The starting design is a helical minibinder of 89 residues that lies against sporulation protein Cse60 from Clostridium. Every structure and binding effect described here is predicted by computation, and none is measured in a laboratory.

Target sequence: MQQIEMNFVIFDEDSVQKGFDEFKVLVESELEIFHDKAIITFYTDDIYITKEFSNYVIALSAAGA

Starting design: MSELVKIIIDALEQLGNLFEVRGLPNLAIKYAKKLKKIKKAFEDGDLEKVIEYVIDEYENFKEYFESSDDAGKAHVKVFEKIIKLLKSQ

Predicted complex (target, then binder):
Amino acid sequence: MQQIEMNFVIFDEDSVQKGFDEFKVLVESELEIFHDKAIITFYTDDIYITKEFSNYVIALSAAGA
Amino acid sequence: MSELVKIIIDALEQLGNLFEVRGLPNLAIKYAKKLKKIKKAFEDGDLEKVIEYVIDEYENFKEYFESSDDAGKAHVKVFEKIIKLLKSQ
Repeated sequence: MQQIEMNFVIFDEDSVQKGFDEFKVLVESELEIFHDKAIITFYTDDIYITKEFSNYVIALSAAGA
Repeated sequence: MSELVKIIIDALEQLGNLFEVRGLPNLAIKYAKKLKKIKKAFEDGDLEKVIEYVIDEYENFKEYFESSDDAGKAHVKVFEKIIKLLKSQ
């Protein structure tokens, strides 16, 4: 199990949602949205999955800007 | 303040993920070493050093982030947002 927290002070919530929608097709995962942050859980032994997700979300934020 | 700085430090760590995703482990290590200095300054309560070291990390790494693709440029924009938040304190 791999988990990442993305705070909405820094990261774009819509980009987190879009990234999750795409990654959940590839890896069993869950998204919890709070008013100030998202917590994303990936059910995999791949320790790099959260790094790839974080990078992808940031890239999406530029496309939506 | 300390909660905002914790949020910022976590975000700075996530920005460094780009170097691992691109297969650039030497840059990832250098970035992480500088991030340790930021974390130490925060633990010491020295906010001036936190700001100084975050700006220093930005200046040393922005060209590695922004070279040749849109994802890297997006990382630079997030880094600049972080600096703006720190300076507004």

The binder's first and fourth helices cover a strand, a loop and a helical stretch of the target. Along the first helix, Ile7 rests on the target's Asn7, and Ala11 sits against its loop residues Ile10 and Phe11. Gln14 lies against the target's Ile4 and Phe11 and hydrogen bonds to Ser54 and the backbone of Glu5. Asn17, Glu20 and Val21 gather around the target's Lys51, with Glu20 forming a salt bridge and Val21 also reaching Glu52 and Asn55.

From the fourth helix, Ala74 meets the target's Ile58 and Ala62, His75 touches Ile58 and hydrogen bonds to Asn55, and Lys81 hydrogen bonds to the backbone of Val9 and Ile10. Each new design is made from the best design so far and compared with it, and its substitutions carry forward only if it ranks higher.

The first design has glutamate in place of Leu15, a first-helix residue that only grazes the target's Ile58. It ranks far lower than the start. The glutamate also just brushes Ile58, while the binder's Gln14 loses its bond to Ser54, and its Glu3 and Asp10 come near acidic target residues. Leucine probably supports the binder's own hydrophobic packing, where a charge would be costly.

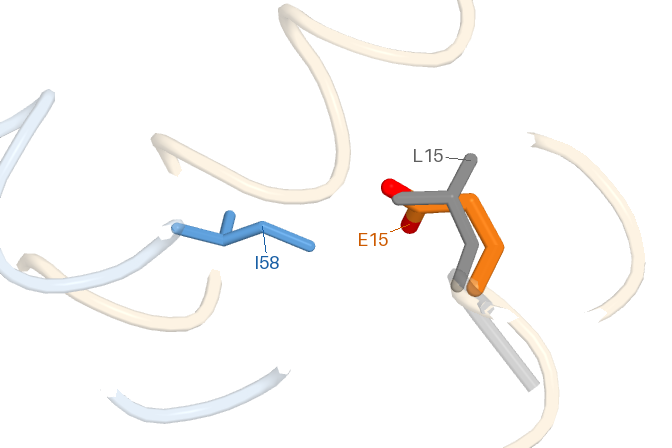
Glutamate (orange) in place of Leu15 (gray), with the target's Ile58 in blue. Dashes in these pictures mark polar contacts in a single prediction; only those that persist from model to model count as bonds in the text.

The next design combines proline in place of Glu20, the salt-bridge partner of the target's Lys51, with serine in place of His75, which meets Asn55 and Ile58. The pair is predicted to destabilize the complex greatly. Both new residues make only glancing contact, and the salt bridge, the bond to Asn55 and Gln14's bond to Ser54 disappear. Proline may also distort the first helix, though the substitutions cannot be judged separately here.

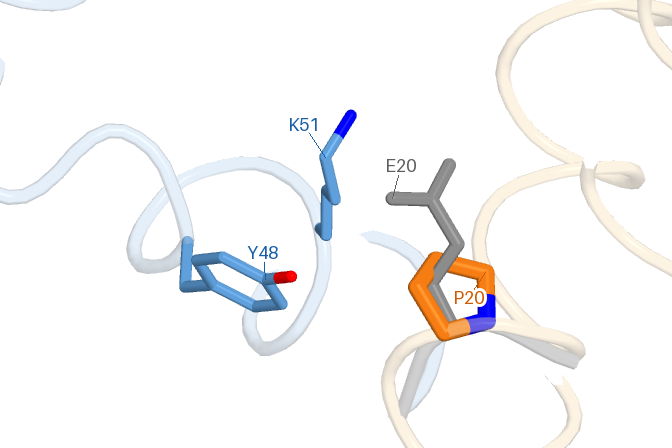
Proline in place of Glu20, beside the target's Tyr48 and Lys51.

Alanine in place of Glu20 changes only the residue that pairs with the target's Lys51. The ranking is about the same, and Glu20 stays. Alanine scarcely reaches Tyr48 or Lys51, so the salt bridge appears dispensable, perhaps because water competes for both charges. The previous drop therefore more likely comes from the proline, the serine or both.

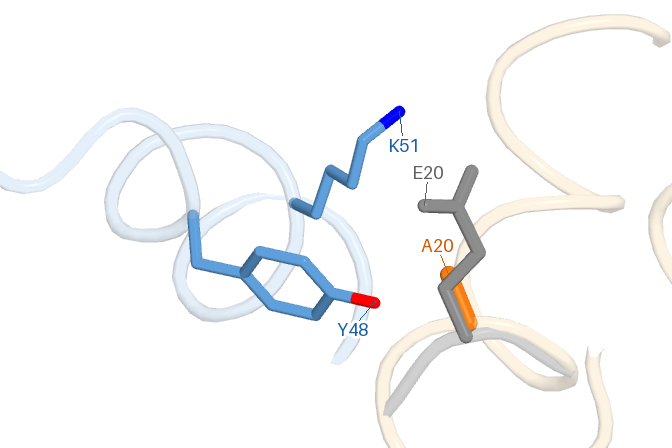
Alanine in place of Glu20, beside the target's Tyr48 and Lys51.

Another design puts alanine in place of Asn17, which leans on the target's Lys51, and leucine in place of Val78, a fourth-helix residue just within reach of Ile10 and Ile58. This one ranks lower. Alanine still meets Lys51 and leucine settles against the target's Ile10, Phe11 and Ile58, but Gln14 loses its bond to Ser54. That loss may outweigh the added hydrophobic contact.

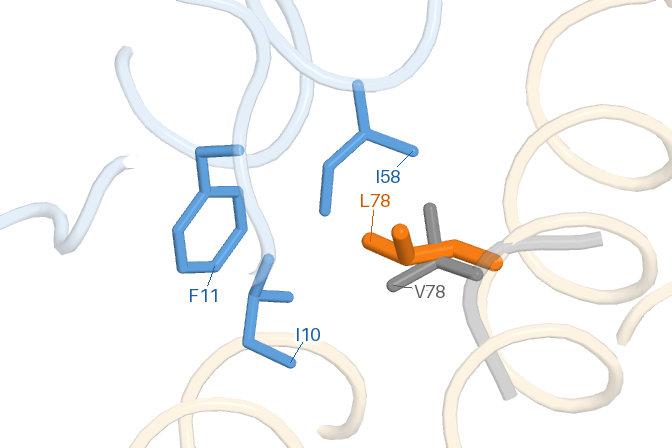
Leucine in place of Val78, with the target's Ile10, Phe11 and Ile58.

Phenylalanine in place of Asn17, next to the target's Lys51, now accompanies leucine in place of Val78, at the fringe of Ile10 and Ile58. The design ranks higher and becomes the best design so far, with both substitutions carried forward. Phe17 lies against the target's Lys51 and Ser54, Leu78 meets Ile10, Phe11 and Ile58, and Gln14 keeps its bond to Ser54. Only position 17 differs from the previous design, so phenylalanine is favored over alanine, plausibly because its ring covers more of the target helix. The leucine's own contribution is not isolated.

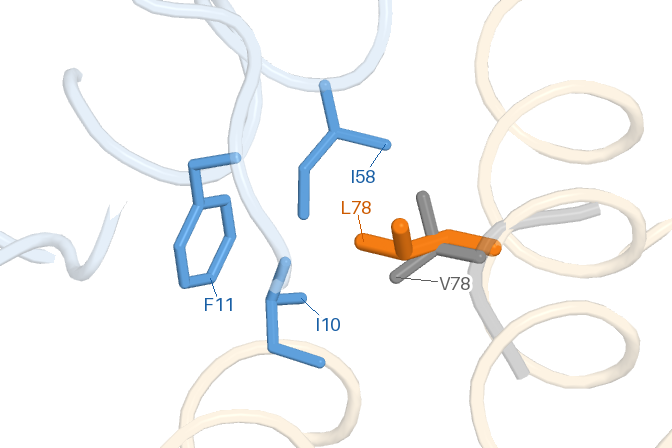
Leucine in place of Val78, among the target's Ile10, Phe11 and Ile58.

On this new background comes serine in place of Leu18, a first-helix residue in faint contact with the target's Asn55. The substitution is predicted to destabilize the complex. Serine touches Asn55 just as faintly, and the interface contacts do not explain the result. A small polar residue may weaken the helix or its packing within the binder.

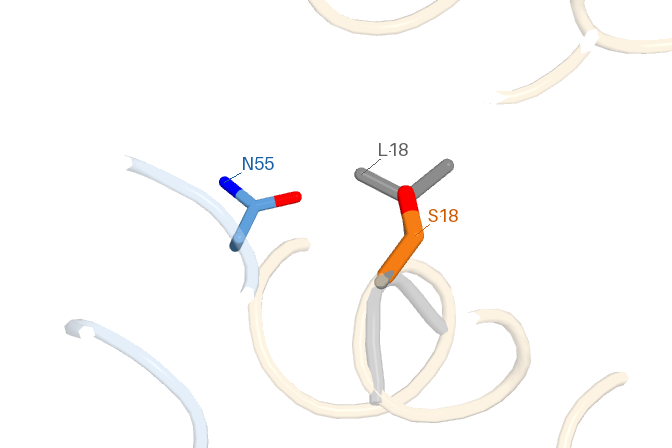
Serine in place of Leu18, near the target's Asn55.

The next design has glutamine in place of Ile7, which rests on the target's Asn7, and isoleucine in place of Ala11, which faces Ile10 and Phe11. It ranks far lower. The binder cannot be placed reliably on the target, so there are no new contacts to interpret. Lost hydrophobic surface at position 7 and crowding at position 11 are both possible causes.

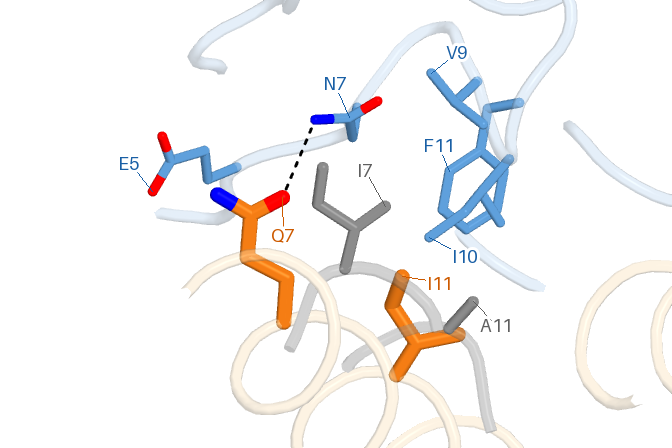
Glutamine in place of Ile7 and isoleucine in place of Ala11, with the target's Glu5, Asn7, Val9, Ile10 and Phe11.

Glycine in place of Ala11, against the target's Ile10 and Phe11, is paired with phenylalanine in place of Leu15, at the edge of Ile58. A large destabilization of the complex is predicted. Glycine hardly reaches the loop, phenylalanine only skims Ile58, and the binder's Ala74, Leu78 and Lys81 all give up some target contact. Removing the methyl group may leave a gap, and the ring may disturb the binder's helix packing, but their shares are unknown.

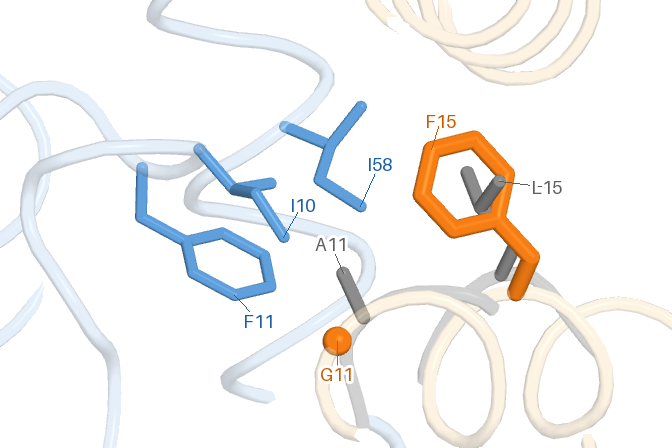
Glycine in place of Ala11 and phenylalanine in place of Leu15, with the target's Ile10, Phe11 and Ile58.

Arginine in place of Lys81 alters the side chain that bonds to the backbone of the target's Val9 and Ile10. The design ranks about level with the best design so far, and lysine is retained. Arginine makes the same bonds and also leans on Ile10, suggesting that either long, positive donor suits the loop's backbone carbonyls.

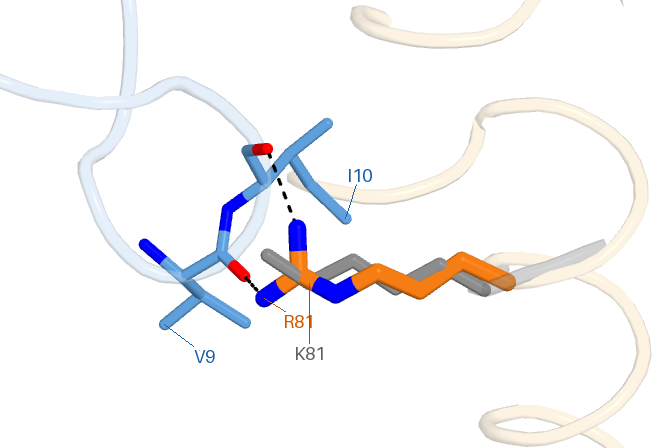
Arginine in place of Lys81, with the target's Val9 and Ile10.

Isoleucine in place of Ala11, facing the target's Ile10 and Phe11, now appears alone. The design ranks far lower. Again no dependable arrangement of the complex emerges, so this substitution is enough to cause the problem without glutamine at position 7. The space beside the loop probably fits a methyl group but not a larger, branched side chain, even a hydrophobic one.

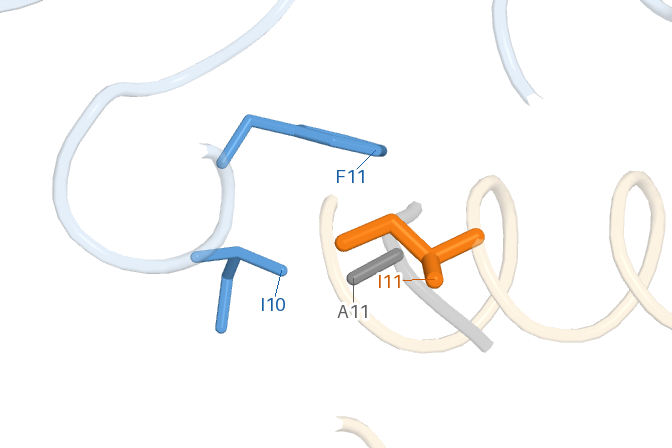
Isoleucine in place of Ala11, with the target's Ile10 and Phe11.

Next is glycine in place of Phe17, whose ring covers the target's Lys51 and Ser54. This is predicted to destabilize the complex. Glycine keeps only a trace of contact with Lys51, and the binder's Gln14 no longer sits snugly against Ser54. Lost side-chain surface and glycine's flexibility in a helix are both likely costs.

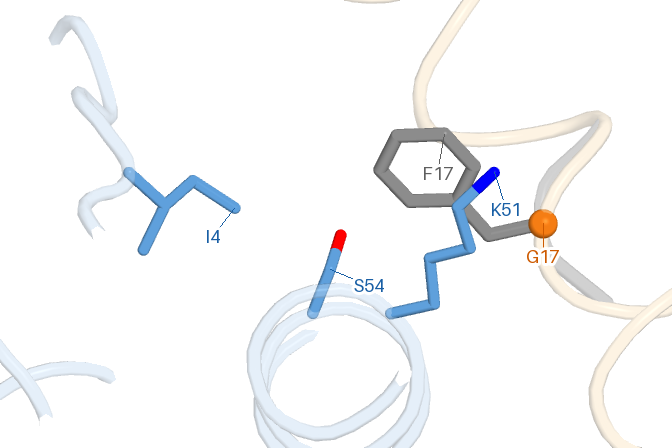
Glycine in place of Phe17, with the target's Ile4, Lys51 and Ser54.

Methionine in place of Gln14 changes a residue that touches the target's Ile4, Phe11 and Ser54 and hydrogen bonds to Ser54 and the Glu5 backbone. The design ranks lower. Methionine keeps the nonpolar contacts and adds the target's Met6, but the hydrogen bonds vanish and the binder's Phe17 slips off Ser54. An amide linking the target's strand and helix seems worth more here than extra hydrophobic contact.

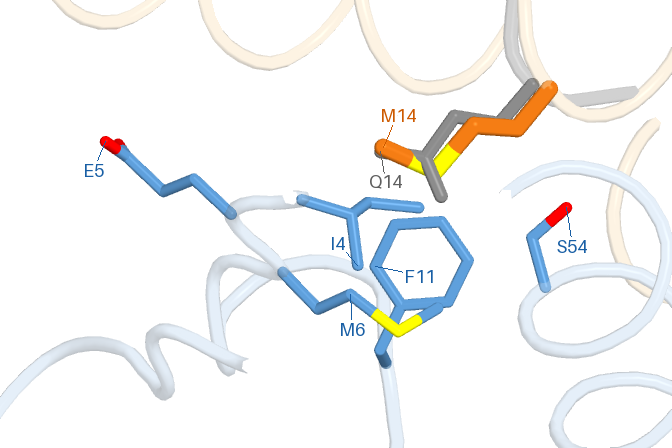
Methionine in place of Gln14, with the target's Ile4, Glu5, Met6, Phe11 and Ser54.

In the fourth helix, threonine in place of Ala74, which meets the target's Ile58 and Ala62, comes with asparagine in place of His75, which meets Asn55 and Ile58. The ranking is essentially unchanged, and neither is kept. Threonine hydrogen bonds to the backbone of Ile58 and Ala62, and the binder's Asp70 reaches Ala59 and Ala62. Asparagine, however, loses Asn55, and the binder's Leu78 and Lys81 shed some contact, so gains and losses may cancel.

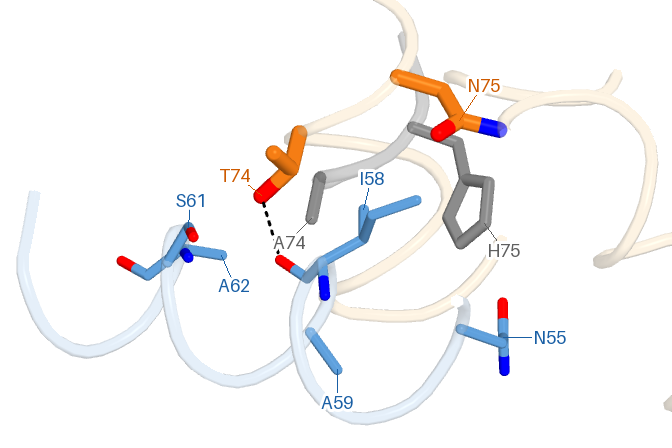
Threonine in place of Ala74 and asparagine in place of His75, with the target's Asn55, Ile58, Ala59, Ser61 and Ala62.

Valine in place of Phe17 returns to the position over the target's Lys51 and Ser54. It is predicted to destabilize the complex severely. Valine holds only Lys51, while the binder's Gln14 loses Ile4 and its bonds to Glu5 and Ser54. Branching close to the backbone may shift the helix and dislodge Gln14, which could explain why valine fares worse than glycine.

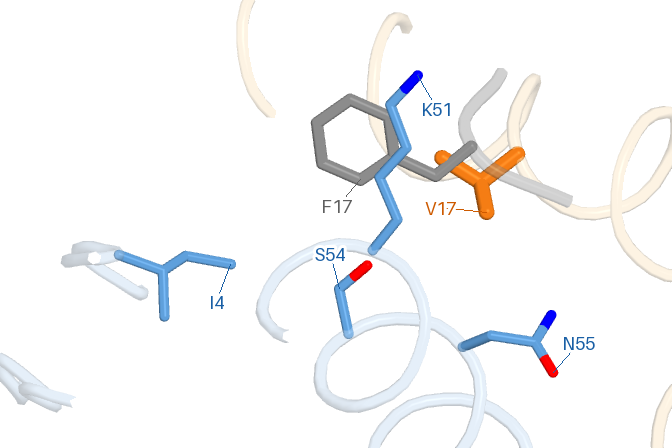
Valine in place of Phe17, with the target's Ile4, Lys51, Ser54 and Asn55.

Tyrosine in place of Phe17, again over the target's Lys51 and Ser54, is combined with aspartate in place of Ser68, a loop residue with no lasting target contact. The design ranks about the same and is not carried forward. Tyrosine covers the same residues, and aspartate stays out of the interface. Unless opposing effects cancel, either aromatic ring appears to serve.

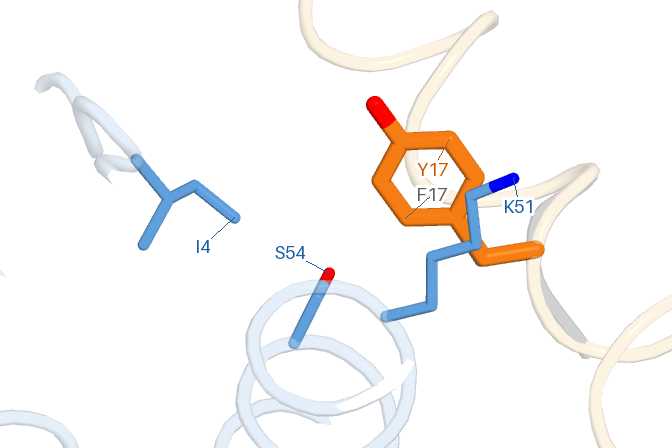
Tyrosine in place of Phe17, with the target's Ile4, Lys51 and Ser54.

Lysine in place of Tyr58 changes a residue in the binder's third helix that has no consistent contact with the target. The design ranks higher, and the substitution is kept. Lysine does not engage the target either. Elsewhere, the binder's Ile7 gains contact with Val9 and its Lys81 with Ile10, while Leu78 loses Phe11. These shifts do not clearly explain the gain, which may arise indirectly through the binder's fold or surface charge.

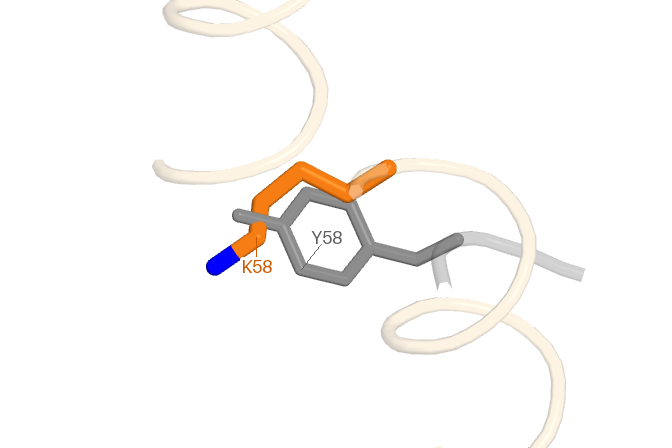
Lysine in place of the binder's Tyr58, with no target residue near enough to be drawn.

The best design overall carries phenylalanine in place of Asn17, lysine in place of Tyr58 and leucine in place of Val78. It ranks far higher than the start, and its interface is predicted with confidence.

Final design: MSELVKIIIDALEQLGFLFEVRGLPNLAIKYAKKLKKIKKAFEDGDLEKVIEYVIDEKENFKEYFESSDDAGKAHVKLFEKIIKLLKSQ

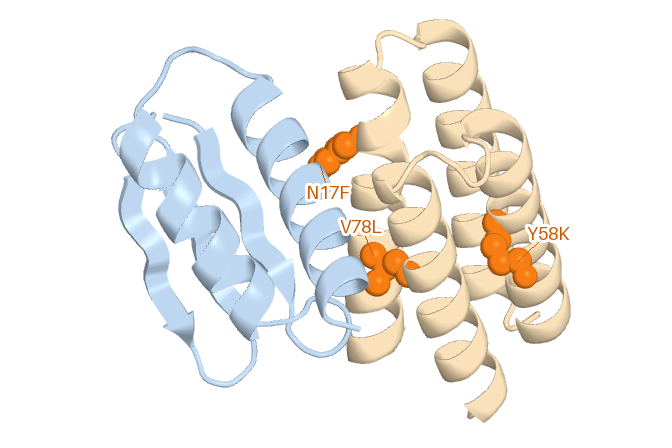
The whole final complex, with the target in pale blue, the binder in pale orange and the side chains that differ from the start as orange spheres.

Against Cse60, the predictions favor an interface built on binder positions 11, 14 and 17. Position 11 suits a small alanine against the target's Ile10 and Phe11. Position 14 suits glutamine, bonded to Ser54 and the Glu5 backbone, and every design that loses the Ser54 bond ranks lower. Position 17 suits an aromatic ring across Lys51 and Ser54. On the fourth helix, lysine or arginine at 81 holds the target's loop backbone, and leucine at 78 meets Ile10 and Ile58, though its separate benefit is untested. Binder positions 74 and 75 accept a threonine and asparagine pair, and the salt bridge from position 20 appears optional.

Away from the main contacts, the predictions favor leucine at binder positions 15 and 18 and lysine over tyrosine at 58. They argue against isoleucine at 11, methionine at 14, glutamate at 15, glycine or valine at 17, and serine at 18. Glycine at 11 with phenylalanine at 15, and proline at 20 with serine at 75, are strongly disfavored as pairs.